# Nanobody substitutions against a Rieske domain-containing protein

The target was a Rieske domain-containing protein from the Parcubacteria group, possibly a single domain of it.

Target sequence: MEFELWYEDFSIAELMKVACKIDDEDLVDRGWKSFDCFGGKTCLILKDEEGLRGFVNVCPHMGGSTEPTAKDDGTKVLKCTFHAAEFDIITGQRLSGLAPEGSGLRALTVEEKGGVIYYS

Starting nanobody (VHH) binder, numbered sequentially: EVQLVESGGGLVQPGGSLTLSCAASGSTISNKYLAWYRQAPGKKRELVAGITSRGRTYYMDSVKGRFTISRDNAKNSVYLQMNSLRAEDTAVYYCAALNVRYSSTGAEIDYWGQGTLVTVSS

In silico complex, binder last:
């Protein structure tokens, strides 16, 4: 009821879409899942020792995608597949590369309920 | 509610060093992602360094090897050691904290300090 259209100001801002199950094979095996979102974009869900989070997977440099990547020193980053820009795997904020200074991936609001991960 | 207070900013010559401190109050930071951001005049605020609850560190490329982030959970504090300072490091530096775990806001910073000015000038 609280999320029906008659509560438009509240319901639209809080409507959540399904990303995947918490026991999704990719999420369990590697700690992240890529999925189609917002009718034409790609999103990431990440689950690790720091928690559950998500991003719209659009690199701000040229619209490429990123992928969680372990660097030689053991740190994980979100690495752009086109231009080697790197983003903080916790906040999505730029660390290096050709992405504009101060830029980052758009963070999703994510929530787990009943074994299902929702996003908005 | 967590309140974050930065200190240690000031005027320093190129090649110099400063240590920034950030003391938290209100609740513990031991389970939070902690970070330093900076904002130079006319520029967007940018992530400088971050440190997870388990001690994993991340650095923007231009400061890697010169800056070191650290945390002292017993003192509810986070630090930024800045060495080999350059004019382009001049900015207001902000302490930041984030509940990453099962946050419904995702990866957005939950708490910001008021900032401390670092000026690197000859």
């Amino acid at each position: 009821m609280e999320f029906e259209l008659w509560y438009e100001d509240f319901s639209i801002a809080e409507l959540m879409k399904v990303a995947c199950k918490i026991d999704d094979e990719d999420l369990v095996d590697r700690g992240w899942k890529s999925f189609d979102c917002f009718g034409g974009k790609t999103c990431l869900i990440l689950k690790d020792e720091e928690g559950l989070r998500g991003f719209v997977n659009v690199c701000p440099h040229m619209g490429g995608s990123t992928e969680p990547t372990a660097k030689d020193d053991g740190t994980k980053v979100l690495k752009c597949t086109f231009h080697a820009a790197e983003f903080d795997i916790i906040t999505g904020q730029r660390l290096s590369g050709l992405a504009p200074e101060g830029s980052g991936l758009r963070a999703l609001t994510v929530e787990e309920k009943g074994g299902v991960i929702y996003y908005s | 509610e967590v309140q974050l207070v930065e200190s240690g900013g000031g005027l320093v010559q190129p090649g110099g060093s400063l240590t920034l401190s950030c003391a938290a109050s209100g609740s513990t930071i031991s389970n939070k992602y902690l970070a330093w951001y900076r904002q130079a005049p006319g520029k967007k605020r940018e992530l400088v360094a971050g440190i997870t609850s388990r001690g994993r560190t991340y650095y923007m490329d231009s400061v890697k090897g010169r800056f070191t982030i650290s945390r002292d959970n017993a003192k509810n504090s986070v630090y930024l050691q800045m060495n080999s300072l350059r004019a382009e490091d001049t900015a207001v530096y902000y302490c930041a904290a984030l509940n990453v775990r099962y946050s419904s806001t995702g990866a957005e910073i939950d708490y910001w300090g008021q900032g401390t000015l670092v000026t690197v000038s000859s």

All structures and binding effects here came from computation rather than measurement.

## Design 1: Y58E

Binder Y58, in CDR2, lay against target T75 and I89. With Y58E, predicted affinity was lower than that of the starting design, which was retained.

The variant could not be placed reliably on the target. Glutamate may have sacrificed the ring's packing while bringing negative charge near target D88.

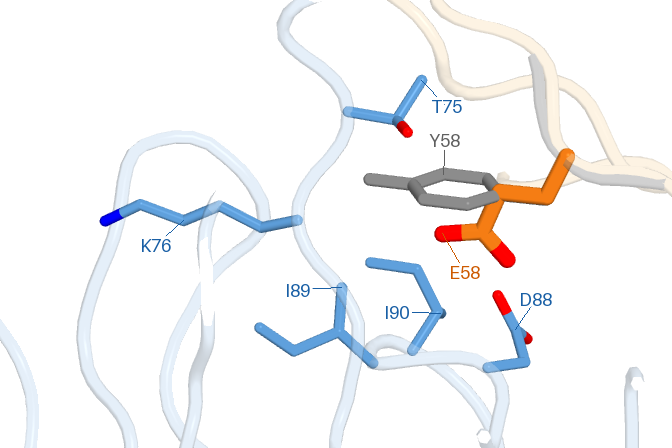
Y58E overlaid on the earlier pose, with the old side chain gray, the new one orange, and target residues including T75, D88 and I89 blue. These views use one predicted model apiece and draw its polar contacts as dashes; a bond that most other predictions lack is treated as absent in the text.

## Design 2: R101Y+A107V

In the binder's CDR3, R101 touched target G51 and shared a backbone hydrogen bond with E50, while binder A107 rested on target F55 and T91. R101Y+A107V was expected to weaken the complex and was dropped.

No dependable pose emerged. Valine might have crowded a site suited to alanine, but neither substitution was tested alone.

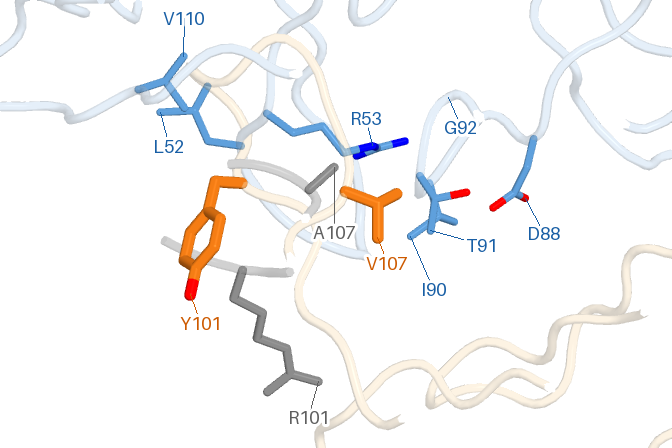
R101Y+A107V overlaid on the earlier pose, near target L52, R53 and T91.

## Design 3: V100L

Binder V100, in CDR3, contacted only target E50. Given V100L, modelled binding rose, and this became the best design so far.

Leucine reached target R53 and I90 as well as E50, suggesting that the longer side chain filled the site better. Binder R56 gained a salt bridge to target E49, while binder R101 lost its backbone hydrogen bond and packing.

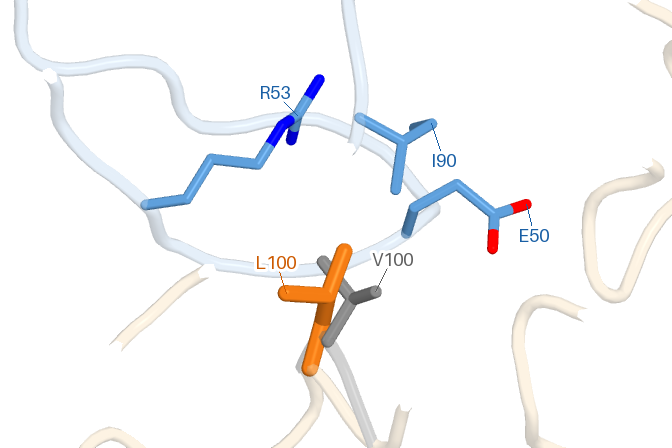
V100L beside target E50, R53 and I90.

## Design 4: Y58K+A107Q

Binder Y58 now touched target I89, and binder A107 still met target F55 and T91. The Y58K+A107Q variant's predicted affinity was far lower than that of design 3, and it was discarded.

Its placement was uncertain. Both larger replacements for binder A107 had now accompanied losses, consistent with limited room there, although the lysine could also have been responsible.

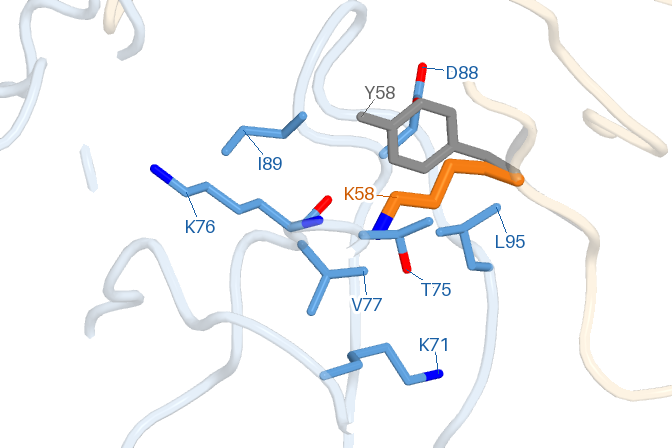
Y58K overlaid on the earlier pose, near target K71, D88 and I89.

## Design 5: R101S+E108R

Neither R101 nor E108, both in the binder's CDR3, had a persistent target contact in design 3. R101S+E108R was expected to strengthen the complex, and both substitutions were carried forward.

Binder R108 lay against target A107 and hydrogen-bonded to its backbone and to target T109. Binder S101 grazed target L52, and binder Y102 gained packing against that same leucine. Arginine's reach and hydrogen-bond donors offered a plausible explanation, but its contribution could not be separated from the serine's.

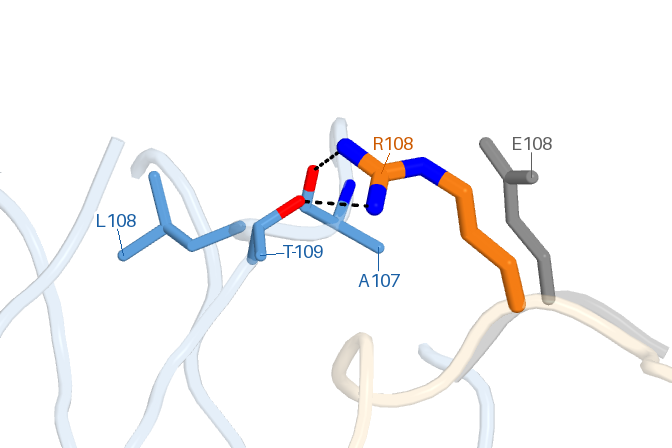
E108R beside target A107, L108 and T109.

## Design 6: Y33F+Y102K

Binder Y33, in CDR1, hydrogen-bonded to target D88 and rested against I90 and T91. Binder Y102, in CDR3, touched target K47, G51 and L52 and shared a backbone hydrogen bond with E112. Given Y33F+Y102K, computed binding dropped sharply, so design 5 stood.

The model gave no trustworthy pose. Phenylalanine lacked the hydroxyl that had bonded to target D88, a likely cost, though lysine near target K47 might also have been unfavorable.

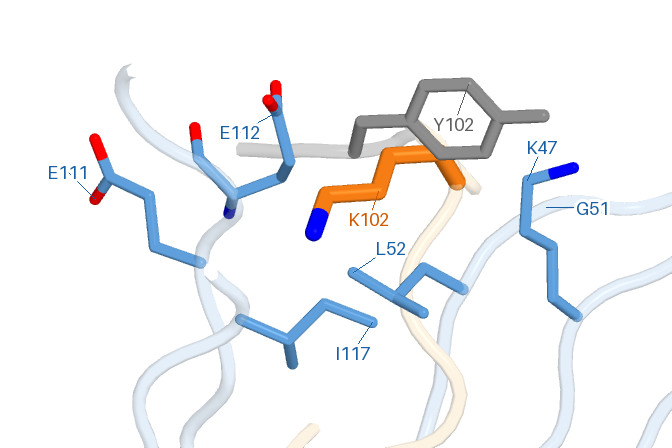
Y102K overlaid on the earlier pose, near target K47, L52 and E112.

## Design 7: Y58F+S104T

Binder Y58 contacted target I89, while binder S104, in CDR3, only brushed target L52, T109 and V110. Predicted affinity with Y58F+S104T was about the same as that of design 5, which remained the best design so far.

Binder F58 met target T75 and I89, and binder T104 made a backbone hydrogen bond to target T109. Binder Y102 lost contact with target K47 and L52. The hydroxyl at position 58 appeared dispensable, unless gains and losses had cancelled.

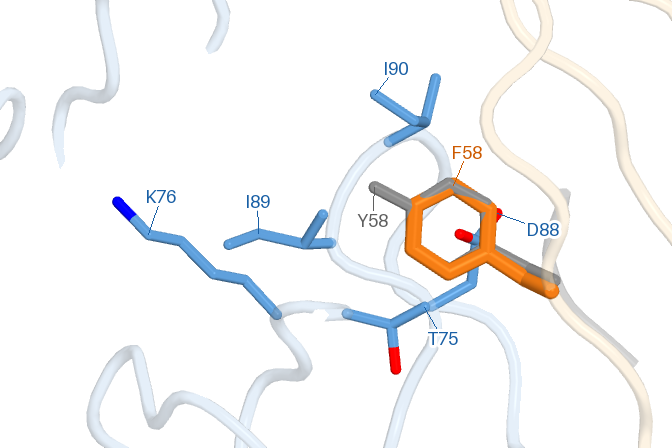
Y58F beside target T75, D88 and I89.

## Design 8: Y58R+Y102S

Binder Y58 sat against target I89, and binder Y102 contacted target K47, G51, L52 and the E112 backbone. Y58R+Y102S was expected to strengthen the complex greatly, making this the best design so far.

Binder R58 formed a salt bridge with target D88 and lay along D88 and L95. Binder S102 had no lasting contact, and binder T52 lost a hydrogen bond to target E50 and packing with I90. The new charge pair plausibly outweighed these losses, which would also fit glutamate's poor showing at position 58. Lysine may have lacked arginine's geometry or been masked by A107Q, and a benefit from Y102S could not be excluded.

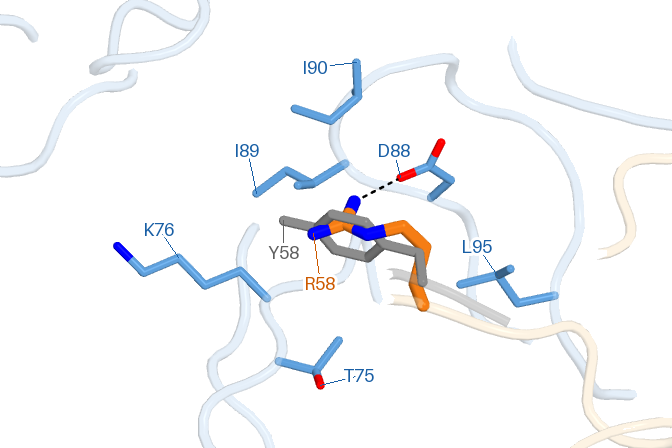
Y58R beside target D88, I89 and L95.

## Design 9: L98S+S103V

In CDR3, binder L98 lightly touched target I90 and T91, and binder S103 lay against target E111. With L98S+S103V, modelled binding fell steeply, and the pair was rejected.

No reliable pose was available to explain the loss. Leucine may have supported the shape of CDR3, or branched, nonpolar valine may have fitted poorly beside target E111.

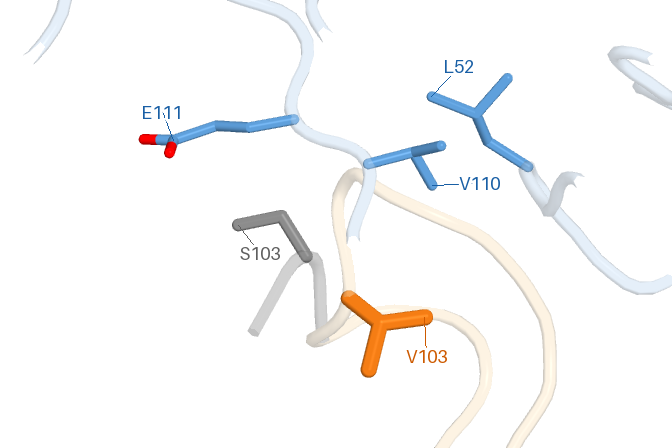
S103V overlaid on the earlier pose, near target L52, V110 and E111.

## Design 10: L100I

Binder L100 nestled against target E50, G51 and R53. The L100I variant's computed affinity was lower than that of design 8, so leucine stayed.

Isoleucine kept those contacts and added target I90. Binder T52 regained its hydrogen bond to target E50, but binder R108 lost its bond to the target A107 backbone. Branching closer to the main chain may have shifted CDR3, at a cost the added contacts did not repay.

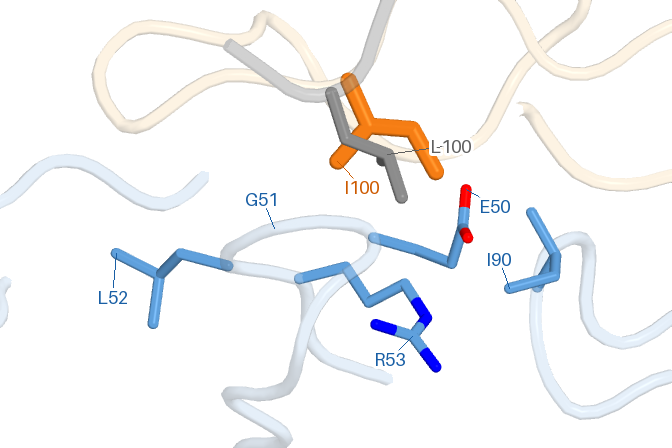
L100I beside target E50, G51, R53 and I90.

## Design 11: Y33R

Binder Y33 still bonded to target D88 and covered I90 and T91. Y33R was expected to weaken the complex severely and was not kept.

The binding pose was unresolved. Although arginine could in principle pair with aspartate, this result and design 6 suggested that the site needed tyrosine's ring and hydroxyl together.

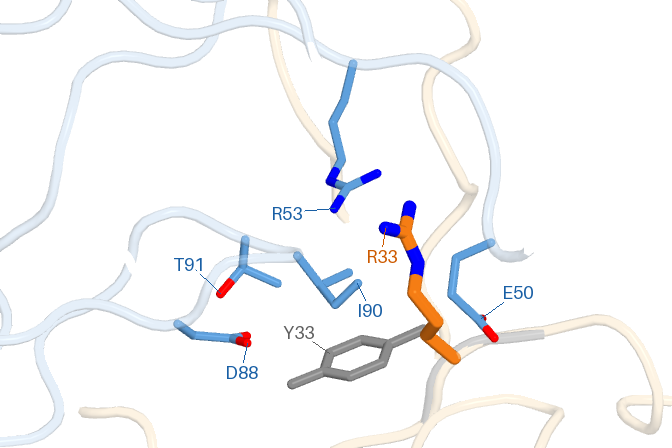
Y33R overlaid on the earlier pose, near target D88, I90 and T91.

## Design 12: S53T

Binder S53, in CDR2, hydrogen-bonded to target E50 through both backbone and side chain. Given S53T, predicted binding stayed roughly level, and design 8 was retained.

Threonine preserved both bonds and added packing against target E50. The shared hydroxyl seemed to matter more than the extra methyl group.

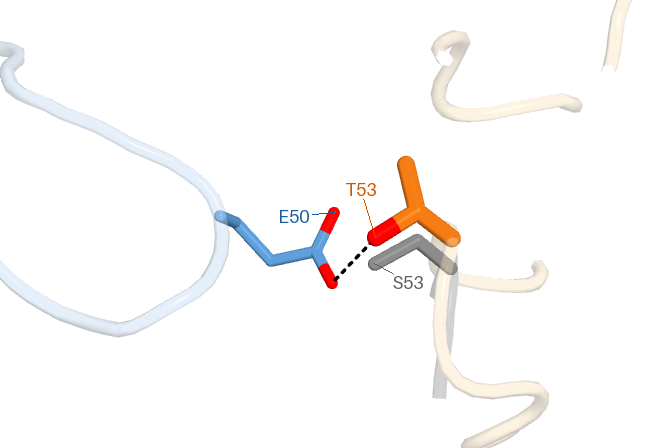
S53T beside target E50.

## Design 13: S104G

Binder S104 made only glancing contact with target T109 and V110. With S104G, modelled affinity was about equal to that of design 8, and serine was kept.

Glycine skimmed the same residues, while binder S102 gained a backbone hydrogen bond with target E112. As in design 7, the side chain at position 104 appeared to contribute little.

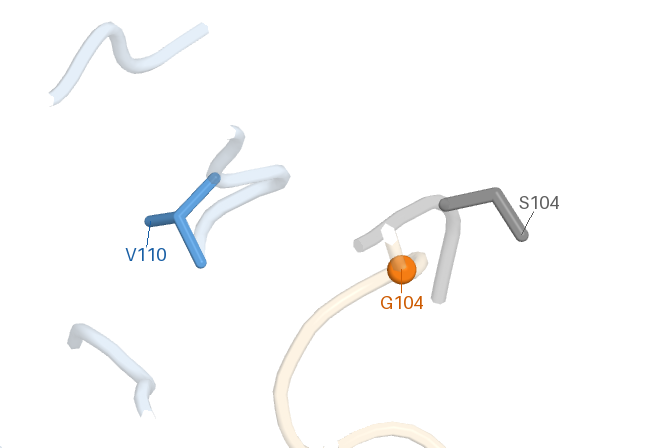
S104G beside target V110.

## Design 14: S53T+R56K

In CDR2, binder S53 bonded to target E50, and binder R56 formed a salt bridge with target E49. S53T+R56K was expected to leave the complex about as stable as design 8 and was not adopted.

Threonine again kept the bonds to target E50, but binder K56 found no consistent partner. Since S53T alone had been neutral, the lost salt bridge probably carried little weight.

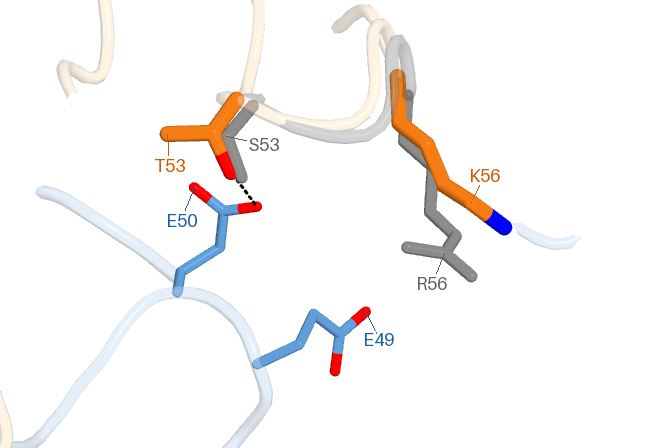
S53T+R56K beside target E49 and E50.

## Design 15: S53N+S103Y

Binder S53 held target E50 by hydrogen bonds, and binder S103 touched target E111. Given S53N+S103Y, computed binding dropped far below that of design 8, and both substitutions were discarded.

Binder N53 scarcely reached target E50, and binder Y103 lay against target T109 instead of E111. Binder R56 gained a salt bridge to target E50, but binder L100 lost target R53, and binder R108 lost its bond to the target A107 backbone. The missing hydroxyl at 53, displacement of CDR3 by tyrosine, or both could have caused the decline.

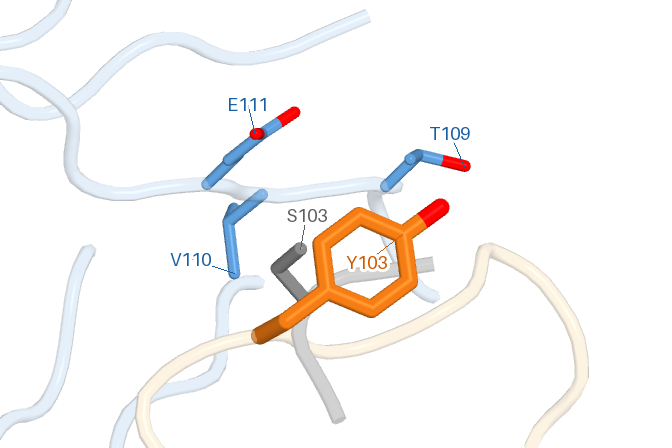
S103Y beside target T109, V110 and E111.

## Overall result and target preferences

Design 8 was the best overall. It carried Y58R+V100L+R101S+Y102S+E108R and was predicted to bind far better than the start, with a confidently modelled interface.

Final sequence: EVQLVESGGGLVQPGGSLTLSCAASGSTISNKYLAWYRQAPGKKRELVAGITSRGRTRYMDSVKGRFTISRDNAKNSVYLQMNSLRAEDTAVYYCAALNLSSSSTGARIDYWGQGTLVTVSS

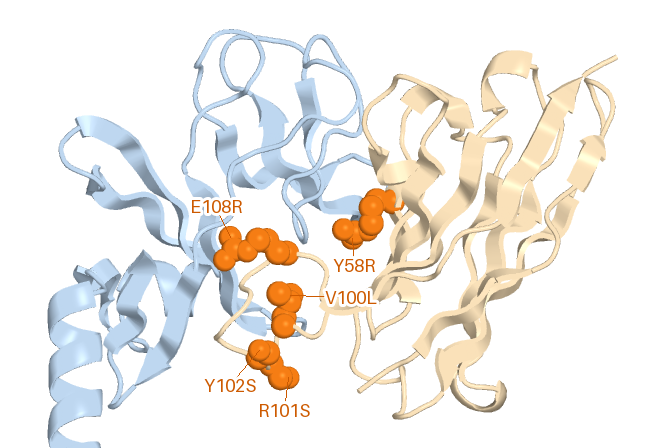
The whole final complex, with the target pale blue, the binder pale orange, and side chains differing from the start as orange spheres.

The predictions favored a binder that engaged target D88 and its neighbors with two residues: tyrosine at 33 for a hydrogen bond and ring packing, and arginine at 58 for a salt bridge. Around target E50, they favored a small hydroxyl side chain at binder position 53 and leucine at 100. Arginine at binder position 108 extended the interface to target A107 and T109, although both new arginines arrived in paired substitutions. Framework contacts, including salt bridges from binder K43 and K64 to target E101 and D73 respectively, went untested.

Binder positions 56 and 104 tolerated the changes tried, and serine sufficed at 101 and 102. The predictions disfavored glutamate at 58, arginine at 33 and isoleucine at 100. Less conclusively, paired substitutions argued against removing the hydroxyl at 33 or 53, placing lysine at 58, shrinking binder L98, or enlarging binder S103 or A107.